Sequence changes in a minibinder against a bacterial methylated-DNA--protein-cysteine methyltransferase

The target is a bacterial methylated-DNA--protein-cysteine methyltransferase.

Target sequence: MIAMATDEAICVLDFLDQTTWYRDQAEVLLRLEAKDMEQENALLLELEKQLKEYFAKERKEFTLPITLVGTPFQEEVWKVLQTIPYGETRTYKEQAIAVGNPKGVRAVANANSKNRLSIIVPCHRVIGSNGTLIGYAGGLSRKEFLLNLEKSNS

Starting binder sequence: MKLSREERLKRAQERAREILRAIGASEEQIEEFLREMEENPEEGPWPPPLKENVILSVMSFPEEELFKQ

Predicted complex (target, then binder):
């Protein structure tokens, strides 16, 4: 995986081969008027530790400072994602209702596809009404893996 | 004087093009990104950052190392 942080918060966590990594990188550099640098960061070292614990089924929740970098609507959608408990799922329709836009299933799905914080902001926990996975920035095989991991440890 | 919303968008697109080329995005990816900036404008103009001289640290975590138990 690849991640980005300021000295205060983590703002990107993507899968390394994720085709949308370039978009997340560009968006945060642009919106924060920032430069990036390959270097160690205390928050990113802690993130690696908590990710290892998560994949070992030893951690269900992350205790890291994050910042959501997006449009006001995107950030609202992503905040609602954070309310979905470990090992649970929601439909895109249920997510749209929770956002306060019950007819906006497509808009919510589009915002999910632009989630910059894989796993921590759990867009993998949103599925189609018939149980189909629909989409995931890290690929459907990873979405299935994450859902099975969490279900086996619930 | 404050820049107009249209001028701020143009400057943001110029900056975005520079960033995307530097990170190795294809011309098709760049044009798609710039088109989305025009079609889905943020509420209000591009605000200045909350902090000056922001540095984003980048680290990679190989997936095989994350599964190592």
């Amino acid at each position: 995986m690849i991640a980005m942080a300021t000295d205060e918060a983590i703002c990107v966590l993507d899968f390394l081969d994720q085709t949308t990594w370039y978009r997340d990188q560009a968006e945060v550099l642009l919106r924060l008027e920032a430069k990036d640098m390959e270097q160690e960061n205390a928050l990113l070292l802690e993130l690696e530790k908590q990710l290892k614990e998560y994949f070992a089924k030893e951690r269900k929740e992350f205790t890291l400072p994050i910042t959501l970098v997006g449009t006001p609507f995107q950030e609202e959608v992503w905040k609602v994602l954070q309310t979905i408990p470990y090992g649970e799922t929601r439909t895109y329709k249920e997510q749209a209702i929770a956002v306060g836009n019950p007819k906006g299933v497509r808009a919510v799905a589009n915002a999910n596809s632009k989630n910059r914080l894989s796993i921590i902001v759990p867009c993998h926990r949103v599925i189609g009404s018939n149980g189909t996975l629909i989409g995931y920035a890290g690929g459907l095989s990873r979405k299935e893996f994450l859902l099975n991991l969490e279900k086996s440890n619930s | 004087m404050k820049l107009s919303r249209e001028e701020r968008l143009k400057r943001a697109q110029e900056r975005a093009r520079e960033i995307l080329r530097a990170i190795g995005a294809s011309e098709e990816q760049i044009e798609e990104f710039l088109r989305e900036m025009e079609e889905n404008p943020e509420e209000g103009p591009w605000p200045p950052p909350l902090k000056e001289n922001v540095i984003l640290s980048v680290m990679s975590f190989p997936e095989e190392e994350l599964f190592k138990q």

Every structure and outcome described here is a computational prediction, and none has been measured.

Trial 1 makes the change A22R in the binder's first helix, and the design ranks better than the start. Ala22 has no stable contact with the target, whereas Arg22 forms a salt bridge with target Asp36. The long, positively charged side chain plausibly helps by reaching a carboxylate that alanine cannot. Binder Ile23 also gains contact with target Trp21, while binder Leu56 and Val58 lose theirs with Asp36. This design becomes the baseline, against which trials are compared until one replaces it.

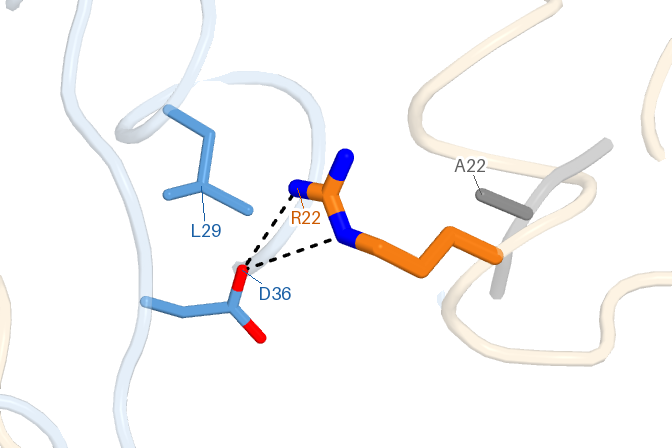
A22R with target Leu29 and Asp36, with the old side chain in gray, the new one in orange and target residues in blue. Throughout, dashed lines are the polar contacts of just the one model drawn; some don't hold up in repeat predictions, and the text doesn't count them.

Trial 2 introduces A16I in the same helix and is predicted to be strongly damaging. Both alanine and isoleucine lie against target Leu30, so the contacts do not explain the loss. One possibility is that a space suited to a methyl group cannot accommodate a larger, branched side chain. Ala16 is retained.

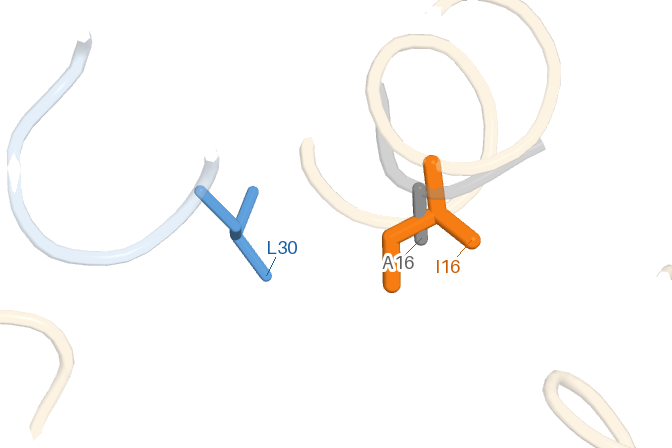
A16I with target Leu30.

In trial 3, S57K in the binder's strand ranks about level with the baseline. Ser57 hydrogen bonds to target Gln39. Lys57 rests against that residue instead and adds a salt bridge with target Asp7, keeping the backbone hydrogen bond with target Ala5. The exchange of one polar interaction for another may be roughly even, and the change is not adopted here.

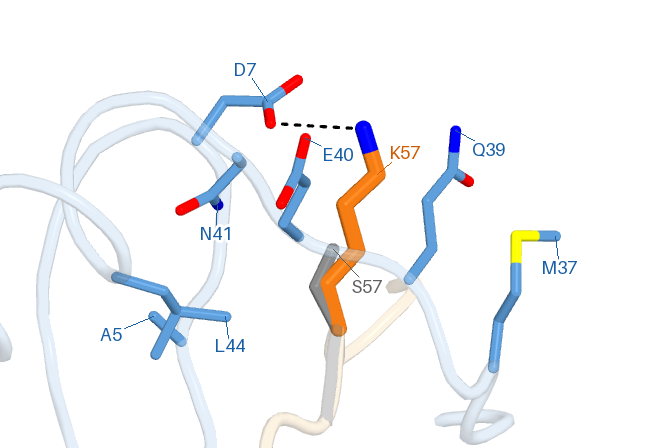
S57K with target residues including Ala5, Asp7, Gln39 and Asn41.

Trial 4 tests L66V in the third helix, a change predicted to be tolerated. Leu66 touches target Met1, Leu51 and Phe55, of which the shorter valine reaches only Phe55. Nearby aromatic residues may compensate, since binder Phe61 now lies against target Met1 and binder Phe67 gains target Phe15 and Arg142. The baseline is unchanged.

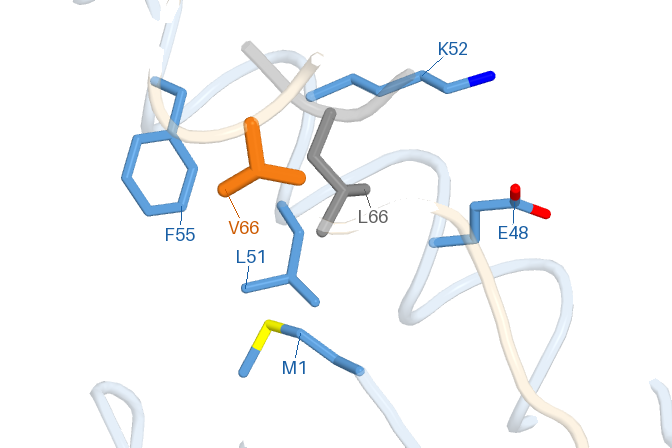
L66V with target residues including Met1, Leu51 and Phe55.

Trial 5 places P49T in the loop preceding the strand, and the result is superior by the score. Pro49 sits against target Leu32 and Glu33, whereas Thr49 hydrogen bonds to Glu33. Further along, binder Asn53 gains a backbone hydrogen bond with the same glutamate, and binder Glu52 meets target Ala34 and Lys35. Threonine can donate hydrogen bonds and constrains the backbone less than proline, which may let the loop settle along the target. P49T joins A22R in the baseline.

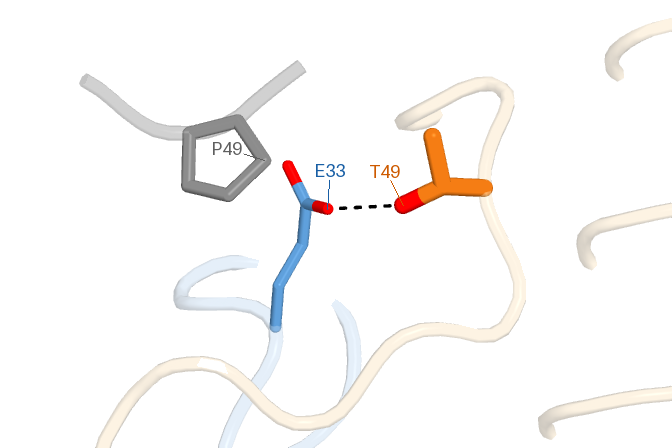
P49T with target Glu33, with the old binder superposed on the new pose.

Trial 6 makes P47V in the same loop and ranks far worse. Pro47 contacts target Arg31 and Glu33, but valine only grazes Glu33. Salt bridges from binder Glu32 to target Arg23 and from binder Glu43 to target Lys114 also disappear. The proline ring may hold the loop in a shape that supports contacts beyond its own. Pro47 stays.

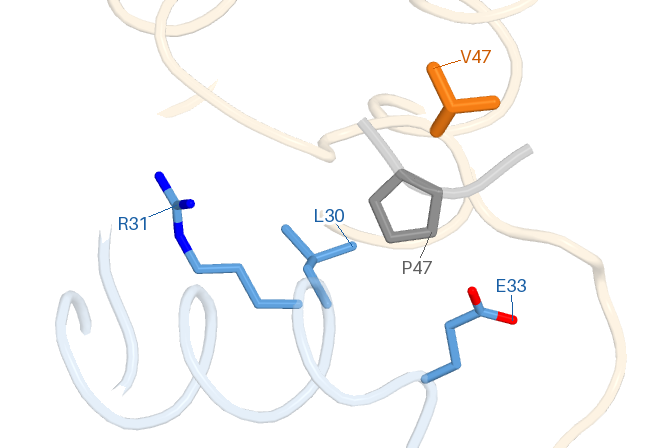
P47V with target Leu30, Arg31 and Glu33.

Trial 7 combines P48V in the loop with S57K in the strand, and the design is more likely to bind, by the model. Neither proline nor valine at position 48 contacts the target consistently, while Lys57 again pairs with target Asp7. Binder Trp46 gains a hydrogen bond to target Glu27, and binder Pro47 gains contact with target Leu30. Because S57K alone is neutral in trial 3, an indirect effect of Val48 on the loop is plausible. That trial uses an earlier baseline, however, and P48V is not tested alone, so the credit remains with the pair. Both changes are carried forward.

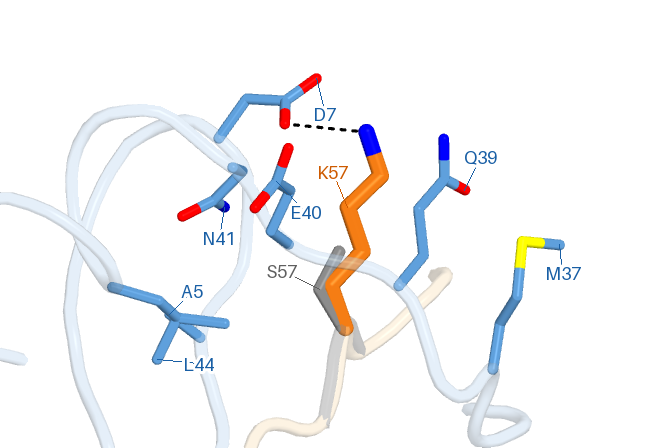
S57K in trial 7, with target residues including Ala5, Asp7, Gln39 and Asn41.

Trial 8, L56A in the strand, is inferior by the score. Leu56 sits within a largely nonpolar group of target residues that includes Met4, Cys11, Val28, Leu29, Leu32 and Ala34. Alanine preserves the backbone hydrogen bonds with target Lys35 and Met37, but its side chain reaches only Met4. The likely cost is a poorly filled hydrophobic pocket, and Leu56 is kept.

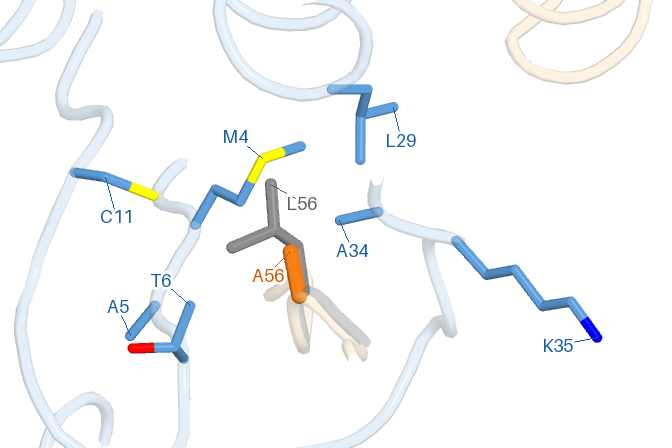
L56A with target residues including Met4, Cys11, Leu29 and Ala34.

Trial 9 pairs E32M in the second helix with E65Q in the third, and the ranking is essentially unchanged. Glu32 hydrogen bonds to target Tyr22, which methionine merely brushes. Position 65 has only marginal contact with target Lys52 as either glutamate or glutamine. Neither negative charge appears essential, although opposing effects cannot be excluded. Neither change is adopted.

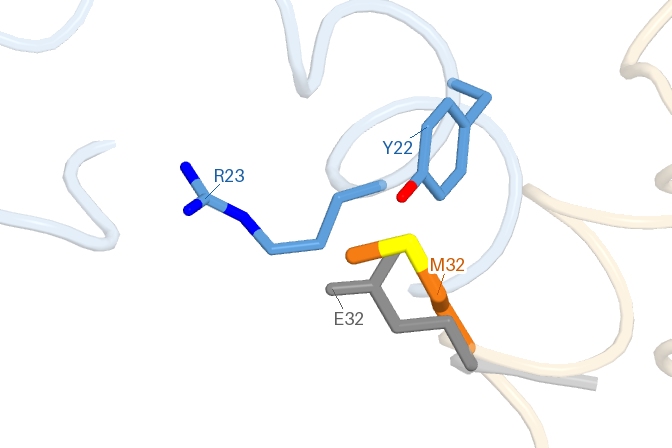
E32M with target Tyr22 and Arg23.

In trial 10, the strand change M59L is predicted to be tolerated. Leucine keeps the backbone hydrogen bond with target Ala3 and the contacts with target Glu40 and Leu44, but lacks methionine's contact with target Leu45. A hydrophobic side chain of similar size seems to serve about equally well. The baseline retains Met59.

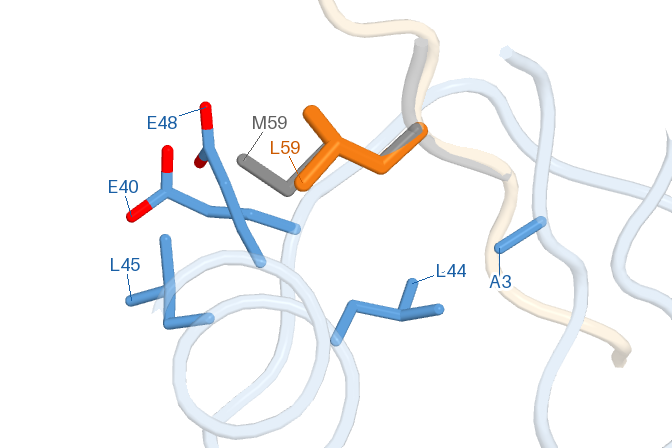
M59L with target residues including Ala3, Glu40, Leu44 and Leu45.

Trial 11 introduces W46D in the loop, leaving the design far less likely to bind, by the model. Trp46 covers target Leu30 and Arg31 and hydrogen bonds to target Glu27. Aspartate makes no lasting contact, and the adjacent binder Pro47 also loses Leu30 and Arg31. A small carboxylate probably cannot replace the broad indole surface, and its charge is poorly suited to the vicinity of Glu27. The change is discarded.

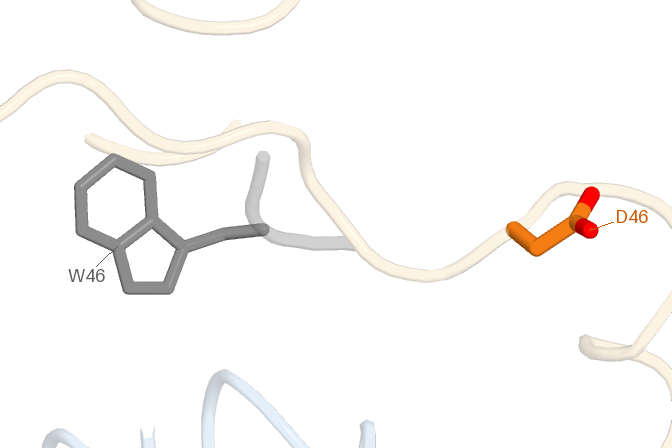
W46D, with the old binder superposed on the new pose and no target residue near enough to draw.

Trial 12 makes F61V at the end of the strand and is comparable to the baseline by the score. Phe61 contacts target Ala3, Leu47, Glu48 and Leu51. Valine retains only Glu48, along with the backbone hydrogen bond to target Met1. The contacts do not show why this loss costs so little, though valine's preference for strands may help preserve the pairing. Phe61 remains.

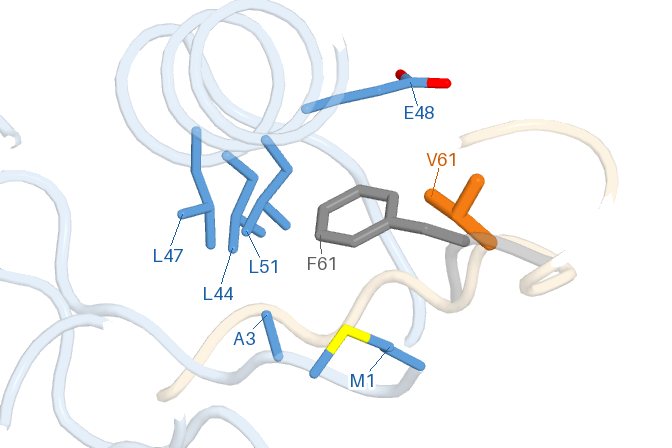
F61V with target residues including Met1, Ala3, Leu47, Glu48 and Leu51.

Trial 13 tests P45W in the loop, and the design ranks far worse. Pro45 has no persistent target contact, and tryptophan only skims target Arg31. Its neighbours fare poorly: binder Glu43 and Trp46 lose their hydrogen bonds to target Arg31 and Glu27, respectively, and binder Pro47 separates from target Leu30. This suggests that Pro45 positions the loop without itself binding, and it is retained.

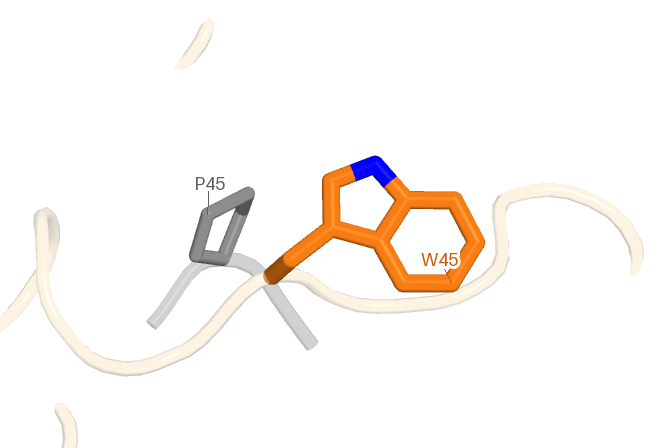
P45W, with no target residue near enough to draw.

Trial 14 combines L20Y in the first helix with E65N in the third and is predicted to be severely damaging. Tyr20 touches target Tyr22 and Ala26, as leucine does, and position 65 stays at the fringe of target Lys52. Elsewhere, binder Arg22 loses its salt bridge with target Asp36, binder Ile23 leaves target Trp21, and binder Glu32 loses its hydrogen bond to target Tyr22. These losses suggest that the bulkier tyrosine displaces the helices, but the two changes are not tested separately. Both are discarded.

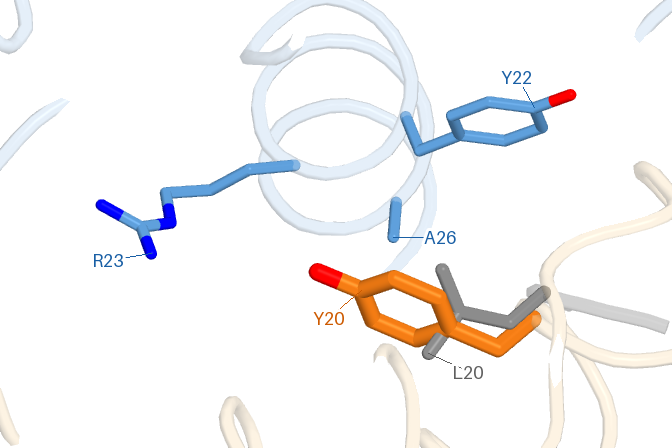
L20Y with target Tyr22, Arg23 and Ala26.

In trial 15, Q29E in the second helix ranks about the same as the baseline. Glutamate, close to glutamine in shape, keeps the contact with target Tyr22 and adds a hydrogen bond to target Trp21. Competition from water may limit the value of that bond. The change is not carried forward.

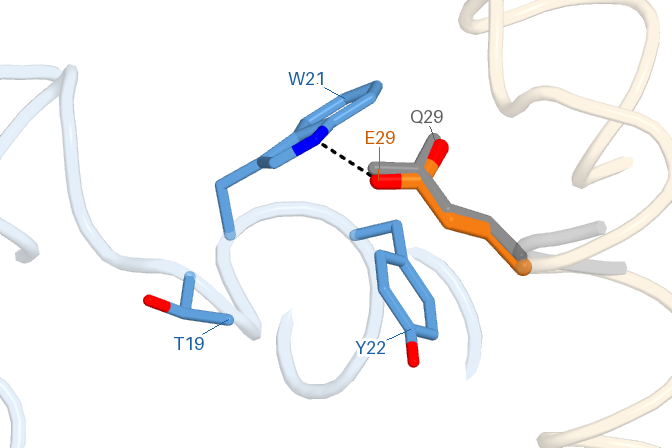
Q29E with target Thr19, Trp21 and Tyr22.

Trial 16 makes N53K in the loop and S60G in the strand, which together are predicted to be tolerated. Lys53 preserves the backbone hydrogen bond with target Glu33 and adds a salt bridge to it. Position 60 lightly touches target Met1 and Ile2 with either residue. The salt bridge may be worth little, or its benefit may be offset by a flexible glycine in the strand. The baseline stands.

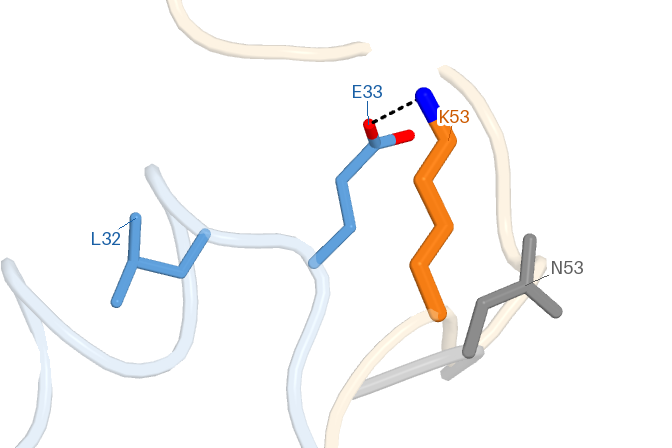
N53K with target Leu32 and Glu33.

Trial 17, R15E in the first helix, leaves the design about as likely to bind, by the model. Arg15 lies against target Leu30, which glutamate scarcely reaches. The loop contacts also shift, with binder Leu50 gaining target Leu30 and Glu33 while binder Thr49 loses its hydrogen bond to Glu33. These gains and losses may balance, and Arg15 is kept.

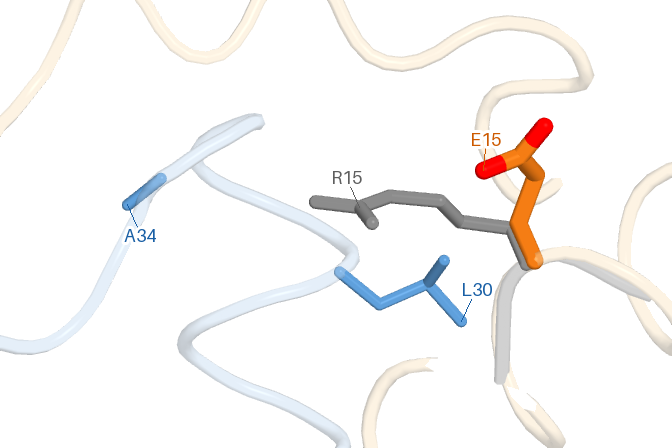
R15E with target Leu30 and Ala34.

Trial 18 introduces E52K in the loop and is inferior by the score. Glu52 rests against target Ala34 and Lys35, whereas lysine has no stable target contact. The backbone hydrogen bond between binder Asn53 and target Glu33 is lost too. Repulsion from target Lys35 may push this part of the loop away. The change is rejected.

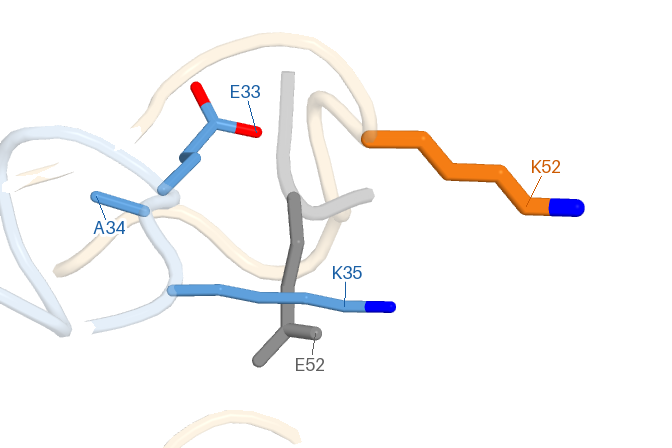
E52K with target Glu33, Ala34 and Lys35.

The best design overall is that of trial 7, carrying A22R, P48V, P49T and S57K. It ranks far better than the start, and its interface is predicted with confidence.

Final binder sequence: MKLSREERLKRAQERAREILRRIGASEEQIEEFLREMEENPEEGPWPVTLKENVILKVMSFPEEELFKQ

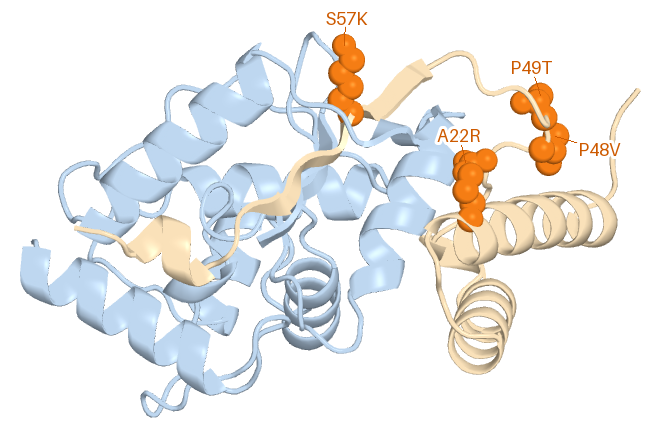
The final complex, with the target in pale blue, the binder in pale orange and side chains that differ from the start as orange spheres.

For this target, the predictions favor a binder whose residues 53 to 61 form backbone hydrogen bonds with two target segments, Met1 to Ala5 and Glu33 to Gln39. Binder position 56 needs a hydrophobic side chain large enough to fill its pocket, as leucine does. The far end is more permissive, accepting leucine at 59, valine at 61 or valine at 66 individually.

Against the target helix bearing Tyr22, Ala26, Leu30 and Arg31, the predictions favor close nonpolar packing from binder Ile19, Leu20, Ile23 and Phe33, with a small residue at 16 and an arginine at 22 that reaches target Asp36. In the binder loop, they favor the large aromatic Trp46 between Pro45 and Pro47, a hydrogen-bonding threonine at 49, and glutamate over lysine at 52. Val48 and Lys57 are favored as a pair.

The changes to avoid, by the model, are added bulk at binder position 16 and possibly 20, truncation of Leu56, a positive charge at 52, and disruption of positions 45 to 47. Prolines are best judged individually, since those at 48 and 49 can be replaced. An added salt bridge or hydrogen bond does not by itself ensure a better prediction, as the trials at positions 29, 53 and 57 show.